Engineer: The target is a PIN domain-containing protein from Bacteroidota.

Target sequence: MNNIIVDSGFWYALYDQRDQYHSEANELAEYLEMGNIVMPFPTLYESINTRFTRRVDWMKEFERLLSLTNVQLIDDAEYKDFALNHSFETTLLFNRPISLVDSVIRAMLDDNNLKIDYLLSFNVGDFIDICQRRNIAIMK

Starting binder sequence: HRETSYERRIRERWRRAERVFRRITSPGSSEEEDFEIAYNDPEFNEALDELMEAYGGPPDISEEARRQILRNVVRYLRELRQ

Here is the predicted structure of the unmutated complex.
């Protein structure tokens, strides 16, 4: 079936009614039932931060999501060295600040072994170049 | 760890940029001399465009921003030349 990478911003948009993308995230959530959700483990560090943990209802729902059989966490061990250098290079040489987590996602999107079909993200500018090259559709 | 196609693309584009830079500059030249030579070299500018595209930079950057990126890359390549 389709493999979907989801960034941490989507989860915030989905659970936080005040998020500017809340309505869009709710509409897109129905498509997640039709695919395999591929979650880079580093996105959990961004998602489950102190603010998120203060919302027990968000934590309960996220725990349920992570236990679903169509959700898999993937380790970033093989991408770490590249992503670290990439984040410094984009920021310091090319005037494009890209976070370490986003650099991991960029590497995973281009990994033939993961065969990613969709990216679910509201931060199109950080990923559009790779997604276009790889024929990955950005769901926003 | 296996190199992804993205990692290969970046490595190959840096290799081209370094090759062109070494061809158009001298080991004893100053940073400002190297910047002026690179700024005016058509093949180096093509290599820089490929690097910028690989890192997904904004499509419409100012001339000032592009000059700064070129200077950053020249400094980096000078350090590799040592």
């Amino acid at each position: 079936m389709n493999n979907i990478i989801v960034d941490s911003g989507f989860w915030y948009a989905l659970y936080d009614q005040r998020d500017q993308y809340h309505s869009e995230a709710n509409e897109l959530a129905e498509y997640l039932e039709m695919g395999n959700i591929v979650m880079p483990f580093p996105t959990l560090y961004e998602s489950i931060n102190t603010r998120f943990t203060r919302r027990v209802d968000w934590m309960k729902e996220f725990e349920r999501l992570l236990s679903l059989t169509n959700v898999q966490l993937i380790d970033d061990a093989e991408y770490k060295d590249f992503a670290l250098n990439h984040s410094f290079e984009t920021t310091l040489l090319f005037n494009r600040p890209i976070s370490l987590v986003d650099s991991v996602i960029r590497a995973m999107l281009d990994d033939n072994n993961l065969k990613i079909d969709y990216l679910l993200s509201f931060n199109v500018g950080d990923f559009i170049d790779i997604c276009q090259r790889r024929n990955i559709a950005i769901m926003k | 760890h296996r190199e992804t196609s993205y990692e290969r693309r970046i490595r190959e584009r840096w290799r081209r940029a370094e090759r062109v830079f070494r061809r158009i500059t001298s080991p004893g030249s100053s940073e400002e001399e190297d910047f002026e030579i690179a700024y005016n070299d058509p093949e180096f500018n093509e290599a820089l465009d490929e690097l910028m595209e690989a890192y997904g930079g904004p499509p419409d950057i100012s001339e000032e921003a592009r000059r700064q990126i070129l200077r950053n890359v020249v400094r980096y390549l000078r350090e590799l030349r040592q």

Analyst: Every structure and outcome here is a computed prediction, with no measured affinity behind it.

Engineer: What happens to the binder with T4H and Y76K together?

Analyst: The modelled interface improves, and this mutant becomes the running best. In the binder's opening loop, T4 rests against the target's D111, whereas H4 reaches Y79, F82 and A107. Binder Y6 also gains contact with A107. In helix 4, Y76 touches target L93, but K76 has no steady partner. This pair alone cannot show which edit helps.

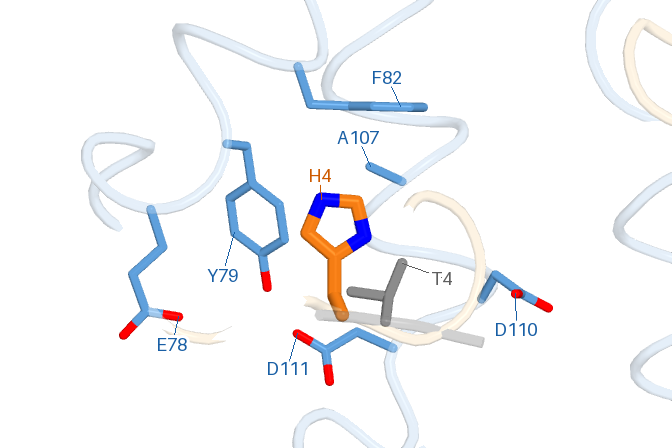
T4H near target Y79, F82, A107 and D111, with the old side chain gray, the new one orange and target residues blue. Each close-up shows one of several predicted models, with close polar atoms joined by dashes; only those that persist from model to model count as bonds in the text.

Engineer: What about R9K, in helix 1?

Analyst: The modelled interaction gets weaker, so R9 stays. Both side chains put a positive charge near the target's R133, but only arginine lies against it, perhaps because flat guanidinium groups can stack. Binder H4 also loses target F82, and binder Y6 loses A107.

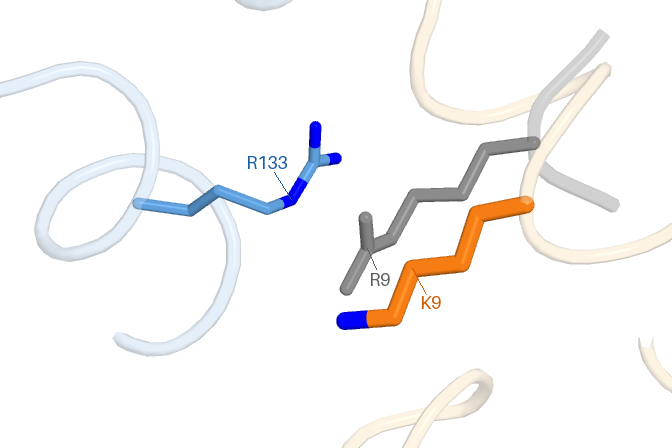
R9K beside target R133.

Engineer: And S5D?

Analyst: The predicted effect is strongly negative, with no reliable placement of the binder. S5, in helix 1, touches and hydrogen bonds to the target's D110. Aspartate would replace a hydroxyl donor with a negative charge facing another, a plausible cause.

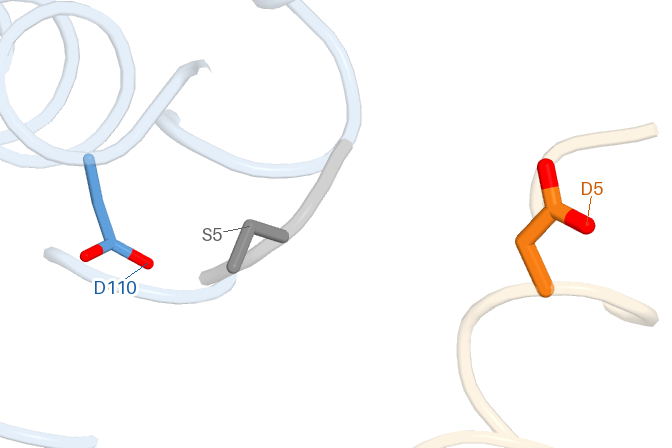
S5D laid onto the earlier design's pose, beside target D110.

Engineer: What does R15E do?

Analyst: The modelled interaction gets stronger, and E15 joins the running best. Neither residue at this helix 1 position makes steady contact with the target, so contacts do not explain the gain. An indirect effect of reversing the charge is possible.

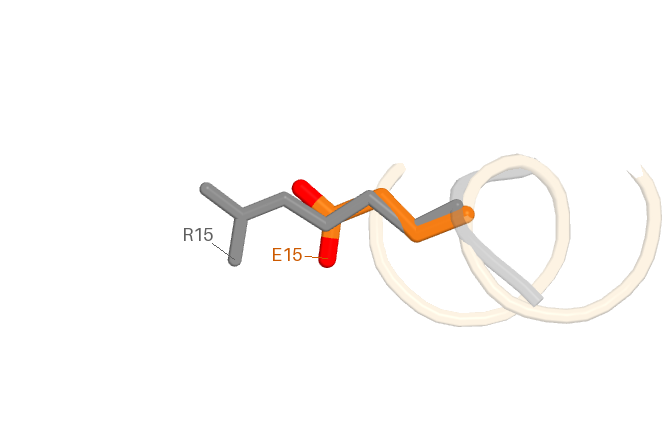
R15E, with no target residue close enough to draw.

Engineer: How does R2E with Y55F fare?

Analyst: The modelled interface deteriorates, and neither edit is kept. R2, in the opening loop, forms salt bridges with target E78 and D111, which E2 cannot do. In helix 3, F55 retains the tyrosine's contacts with target H86, E89, T90 and F94 but lacks the hydroxyl that bonds to E89. Binder Y6 also loses its hydrogen bond to H86 and its contact with A107. Either edit could be responsible.

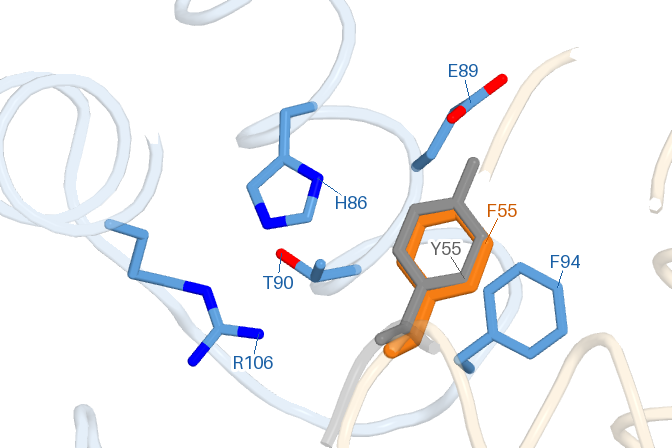
Y55F among target H86, E89, T90 and F94.

Engineer: Suppose Y55T comes with G56M.

Analyst: The modelled interaction gets much weaker. Of the target residues around Y55, the short threonine reaches only F94, and the hydrogen bonds to E89 and R96 disappear. In the following loop, M56 leans on F94 and R96 but gives up glycine's backbone bond to R96. Binder W14 gains a bond to target E89, while binder N72 loses one to the backbone of L92. The edits' shares cannot be separated, and both are dropped.

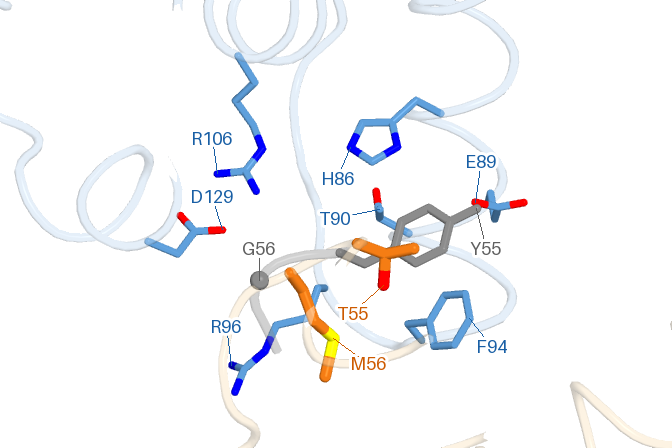
Y55T and G56M near target H86, E89, T90, F94 and R96.

Engineer: Does E7A make a difference?

Analyst: The predicted effect is about neutral, so the running best keeps E7. Alanine at this helix 1 position still touches the target's F82, suggesting that the contact needs little beyond the base of the side chain.

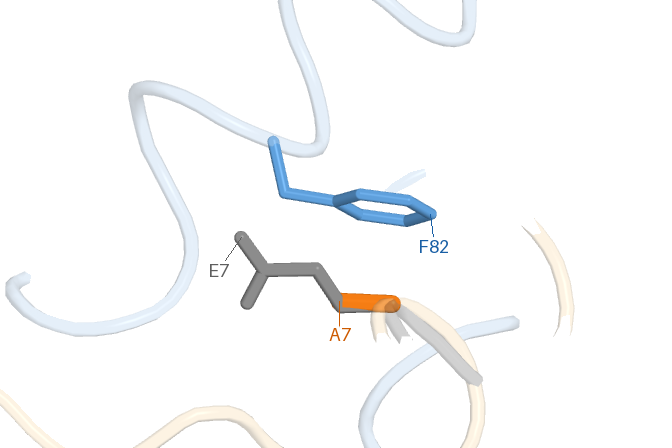
E7A next to target F82.

Engineer: And Y6F, its neighbour in the helix?

Analyst: The modelled interface deteriorates sharply. Y6 nestles among target F82, H86, R106, A107, D110 and I130, with hydrogen bonds to H86 and R106 and a backbone bond to D110. Phenylalanine keeps most of this but loses A107 and the bonds to H86 and R106, and binder S5 fits less closely against D110. A rigid ring may suit this partly polar pocket only when it carries the hydroxyl.

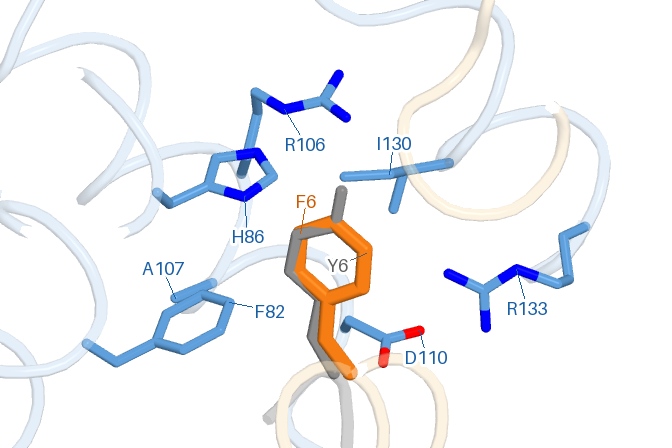
Y6F among target F82, H86, R106, A107, D110 and I130.

Engineer: What if the edit is Y6E?

Analyst: The predicted effect is negative, though less so than with phenylalanine. E6 keeps target D110 and I130 but leaves F82, H86, R106 and A107, and its charge sits near that of D110. Binder H4 shifts from Y79 to D111. New salt bridges from binder E6 and E53 to target R133 may offset part of the loss. Y6 stays.

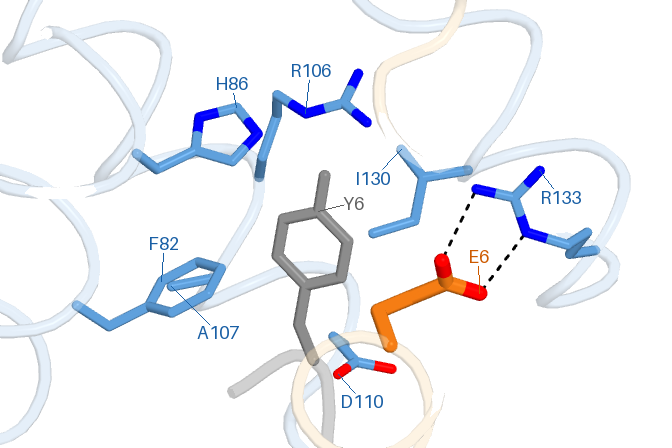
Y6E with target F82, H86, R106, D110, I130 and R133.

Engineer: What comes of H4T, which restores the starting residue?

Analyst: The modelled interaction gets far weaker. H4 lies against target Y79 and F82, while threonine only grazes Y79 and D110. Binder R2 loses its salt bridges to E78 and D111, although binder H1 gains a hold on E78. This isolates histidine's value: its ring probably suits the aromatic patch and steadies the loop.

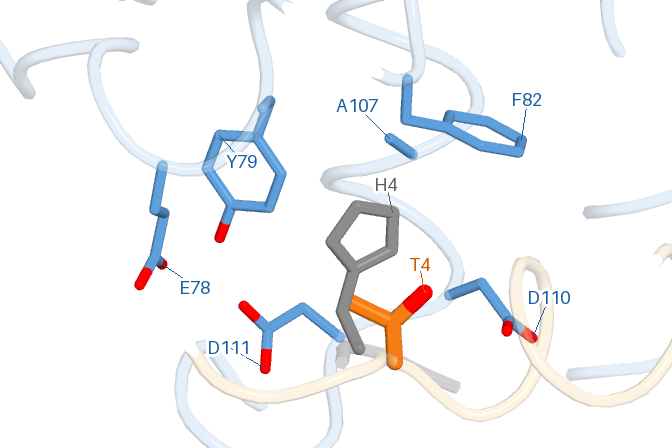
H4T near target E78, Y79, F82, D110 and D111.

Engineer: How about Y6M with A65Q?

Analyst: The modelled interface holds about level, and neither edit is carried forward. M6 retains target F82, R106, D110 and I130 without tyrosine's side-chain hydrogen bonds. In helix 4, A65 brushes target N95 and Q65 has no steady partner. Binder R9 gains a salt bridge to D110, and binder R2 reaches N113. Flexible methionine may fit better than phenylalanine, or the other changes may compensate, but the hydroxyl is evidently dispensable in this combination.

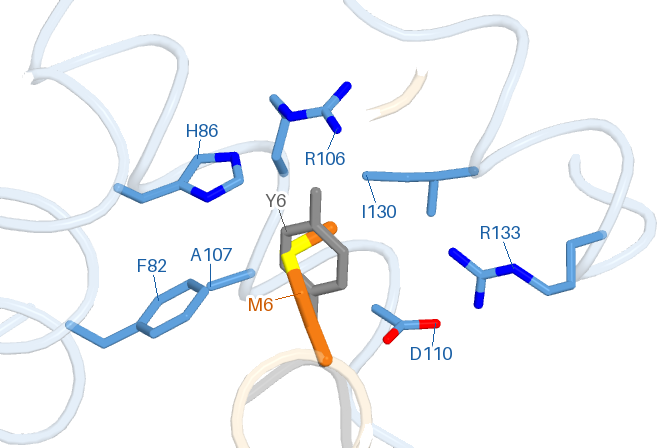
Y6M among target F82, H86, R106, D110 and I130.

Engineer: And H4V?

Analyst: The predicted effect is negative, so H4 remains. Valine touches target Y79 and D111 but misses F82. Like threonine, it is short and branched, and probably cannot span the aromatic pair as histidine does.

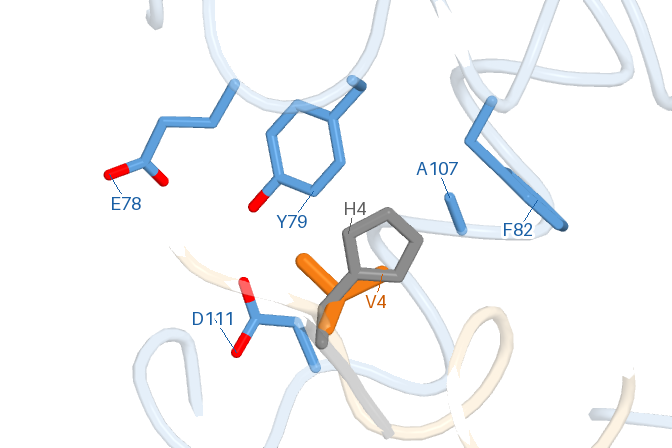
H4V near target Y79, F82 and D111.

Engineer: What do I10K and Q68K do together?

Analyst: The modelled interface deteriorates a great deal, and both are discarded. In helix 1, I10 makes a nonpolar contact with target F82, which K10 trades for a salt bridge to E89. Binder Y6 loses its hydrogen bond to H86 and its close fit against R106. Position 68, in helix 4, has no steady contact either way. That makes I10K the likelier cause, though it is not isolated.

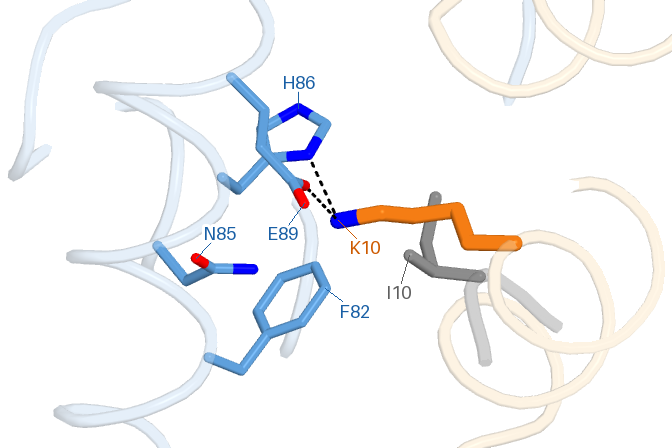
I10K near target F82, H86 and E89.

Engineer: What about G57V, in the loop after helix 3?

Analyst: The modelled interface improves, making this mutant the running best. Glycine only skims the target's R96, whereas valine settles against F94. A compact nonpolar side chain probably helps cover that ring, which binder W14, L51, M52, Y55, I69 and V73 also surround.

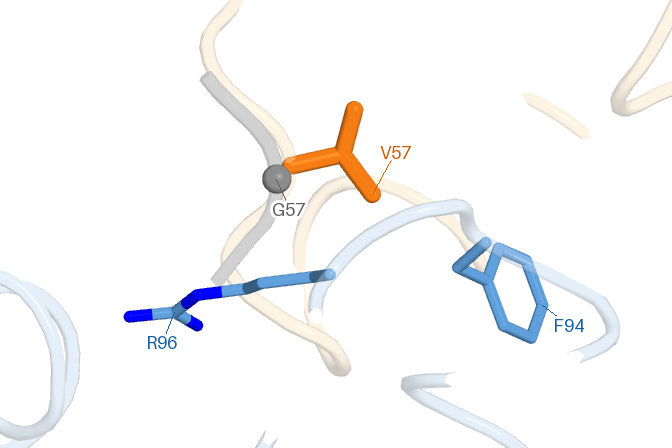
G57V beside target F94 and R96.

Engineer: Does H1N matter?

Analyst: The modelled interaction is essentially unchanged, and H1 is retained. Histidine at the tip of the opening loop touches target E78, while asparagine finds no steady partner. That contact seems to contribute little.

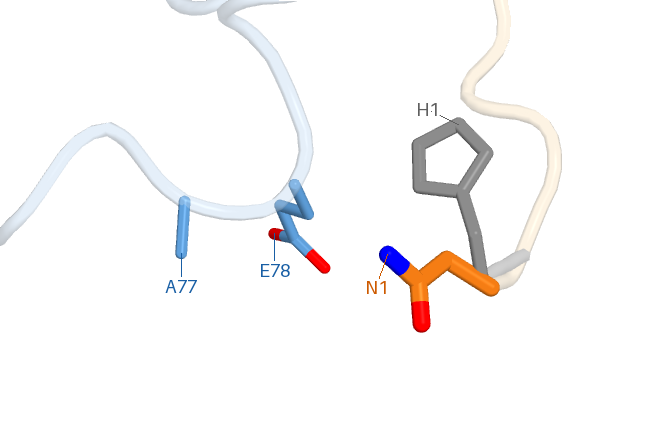
H1N near target A77 and E78.

Engineer: How does W14F combined with Y55F turn out?

Analyst: The predicted effect is heavily negative, and the binder has no dependable pose. In the running best, W14 in helix 1 covers target L93 and F94, and Y55 hydrogen bonds to E89. Shrinking one ring and removing the other's hydroxyl could loosen the same region, but there are no trustworthy new contacts to apportion the loss.

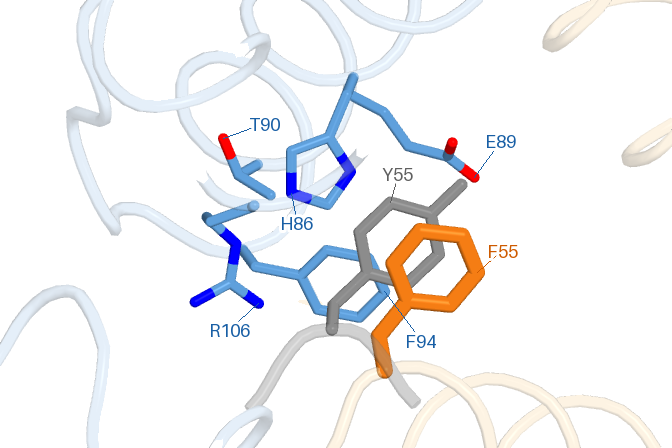
Y55F with target H86, E89, T90 and F94.

Engineer: And I69K, in helix 4?

Analyst: The modelled interface is about as good as before, so I69 stays. Lysine still meets the target's F94, presumably through the hydrocarbon part of its side chain. Binder W14 loses contact with F94 at no evident net cost.

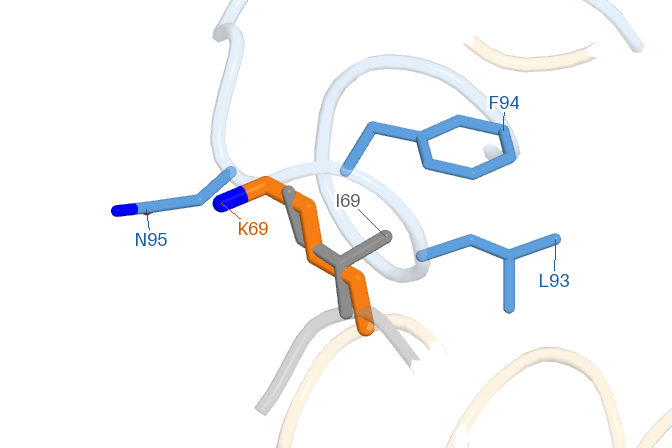
I69K near target L93, F94 and N95.

Engineer: What does V57F give?

Analyst: The modelled interaction gets weaker, and V57 is kept. Phenylalanine maintains contact with target F94 and adds R96, so the contacts alone do not explain the decline. As valine beats both glycine and phenylalanine, the site may favor modest bulk.

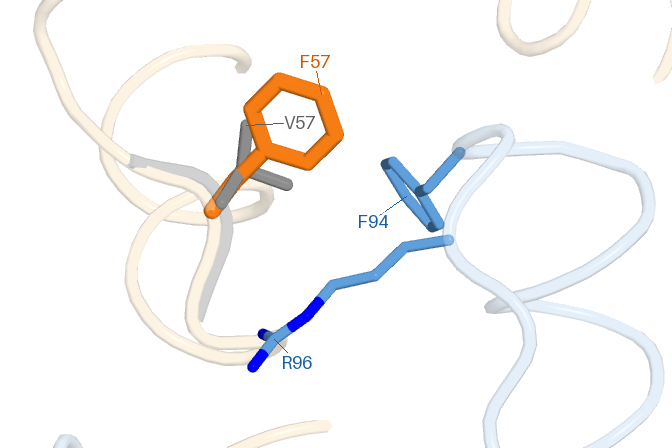
V57F beside target F94 and R96.

Engineer: What about Y55F and V57F together?

Analyst: The modelled interface deteriorates severely, leaving no credible pose. The running best has Y55 bonded to target E89 and V57 against F94. Because V57F alone does less harm, Y55F deepens the loss in this setting, which suggests that the hydroxyl helps anchor the region.

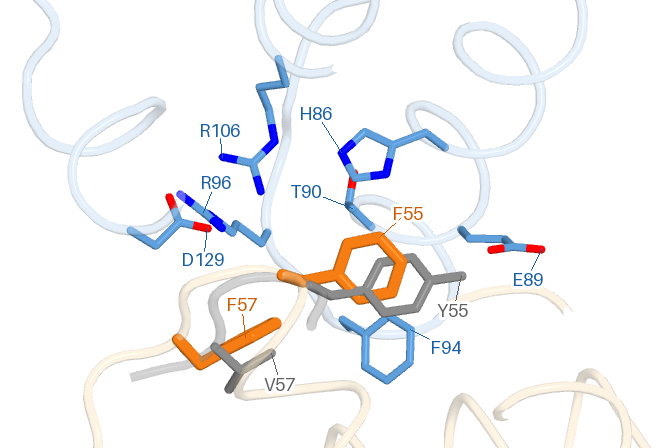
Y55F and V57F with target H86, E89, T90, F94 and R96.

Engineer: Which design comes out best overall?

Analyst: The one carrying T4H, R15E, G57V and Y76K. Its predicted interface is confident and far better than the start's. K76 touches target L93 in this model, though its own contribution is never isolated.

Final binder sequence: HREHSYERRIRERWERAERVFRRITSPGSSEEEDFEIAYNDPEFNEALDELMEAYGVPPDISEEARRQILRNVVRKLRELRQ

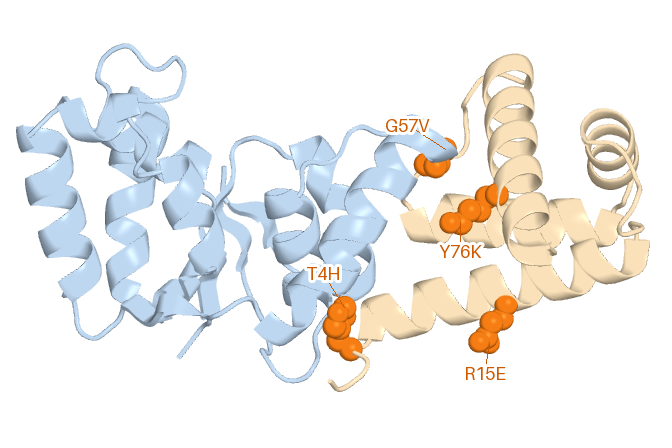
The final complex, with the target pale blue, the binder pale orange and side chains that differ from the start as orange spheres.

Engineer: So what does this target want from a binder?

Analyst: The predictions favor covering two patches. At the first, around target Y79, F82, R106 and D110, they favor histidine at binder position 4, a small hydrogen-bond donor at 5 and tyrosine at 6, although methionine there is tolerated alongside A65Q. Arginine beats lysine at 9. Mutants with paired edits also point, less firmly, to arginine at 2 for target E78 and D111, and a nonpolar residue at 10 for F82.

At the second patch, around target L93 and F94, they favor nonpolar cover, including compact valine at binder position 57 and probably tryptophan at 14. Y55 sits here with its hydroxyl bonded to target E89, and every mutant that replaces it has a weaker modelled interaction. Positions 1, 7 and 69 tolerate the edits tried, and glutamate is preferred to arginine at 15 without any steady contact.

The predictions argue against short branched side chains at 4, acids at 5 or 6 beside target D110, and phenylalanine at 6 or 57.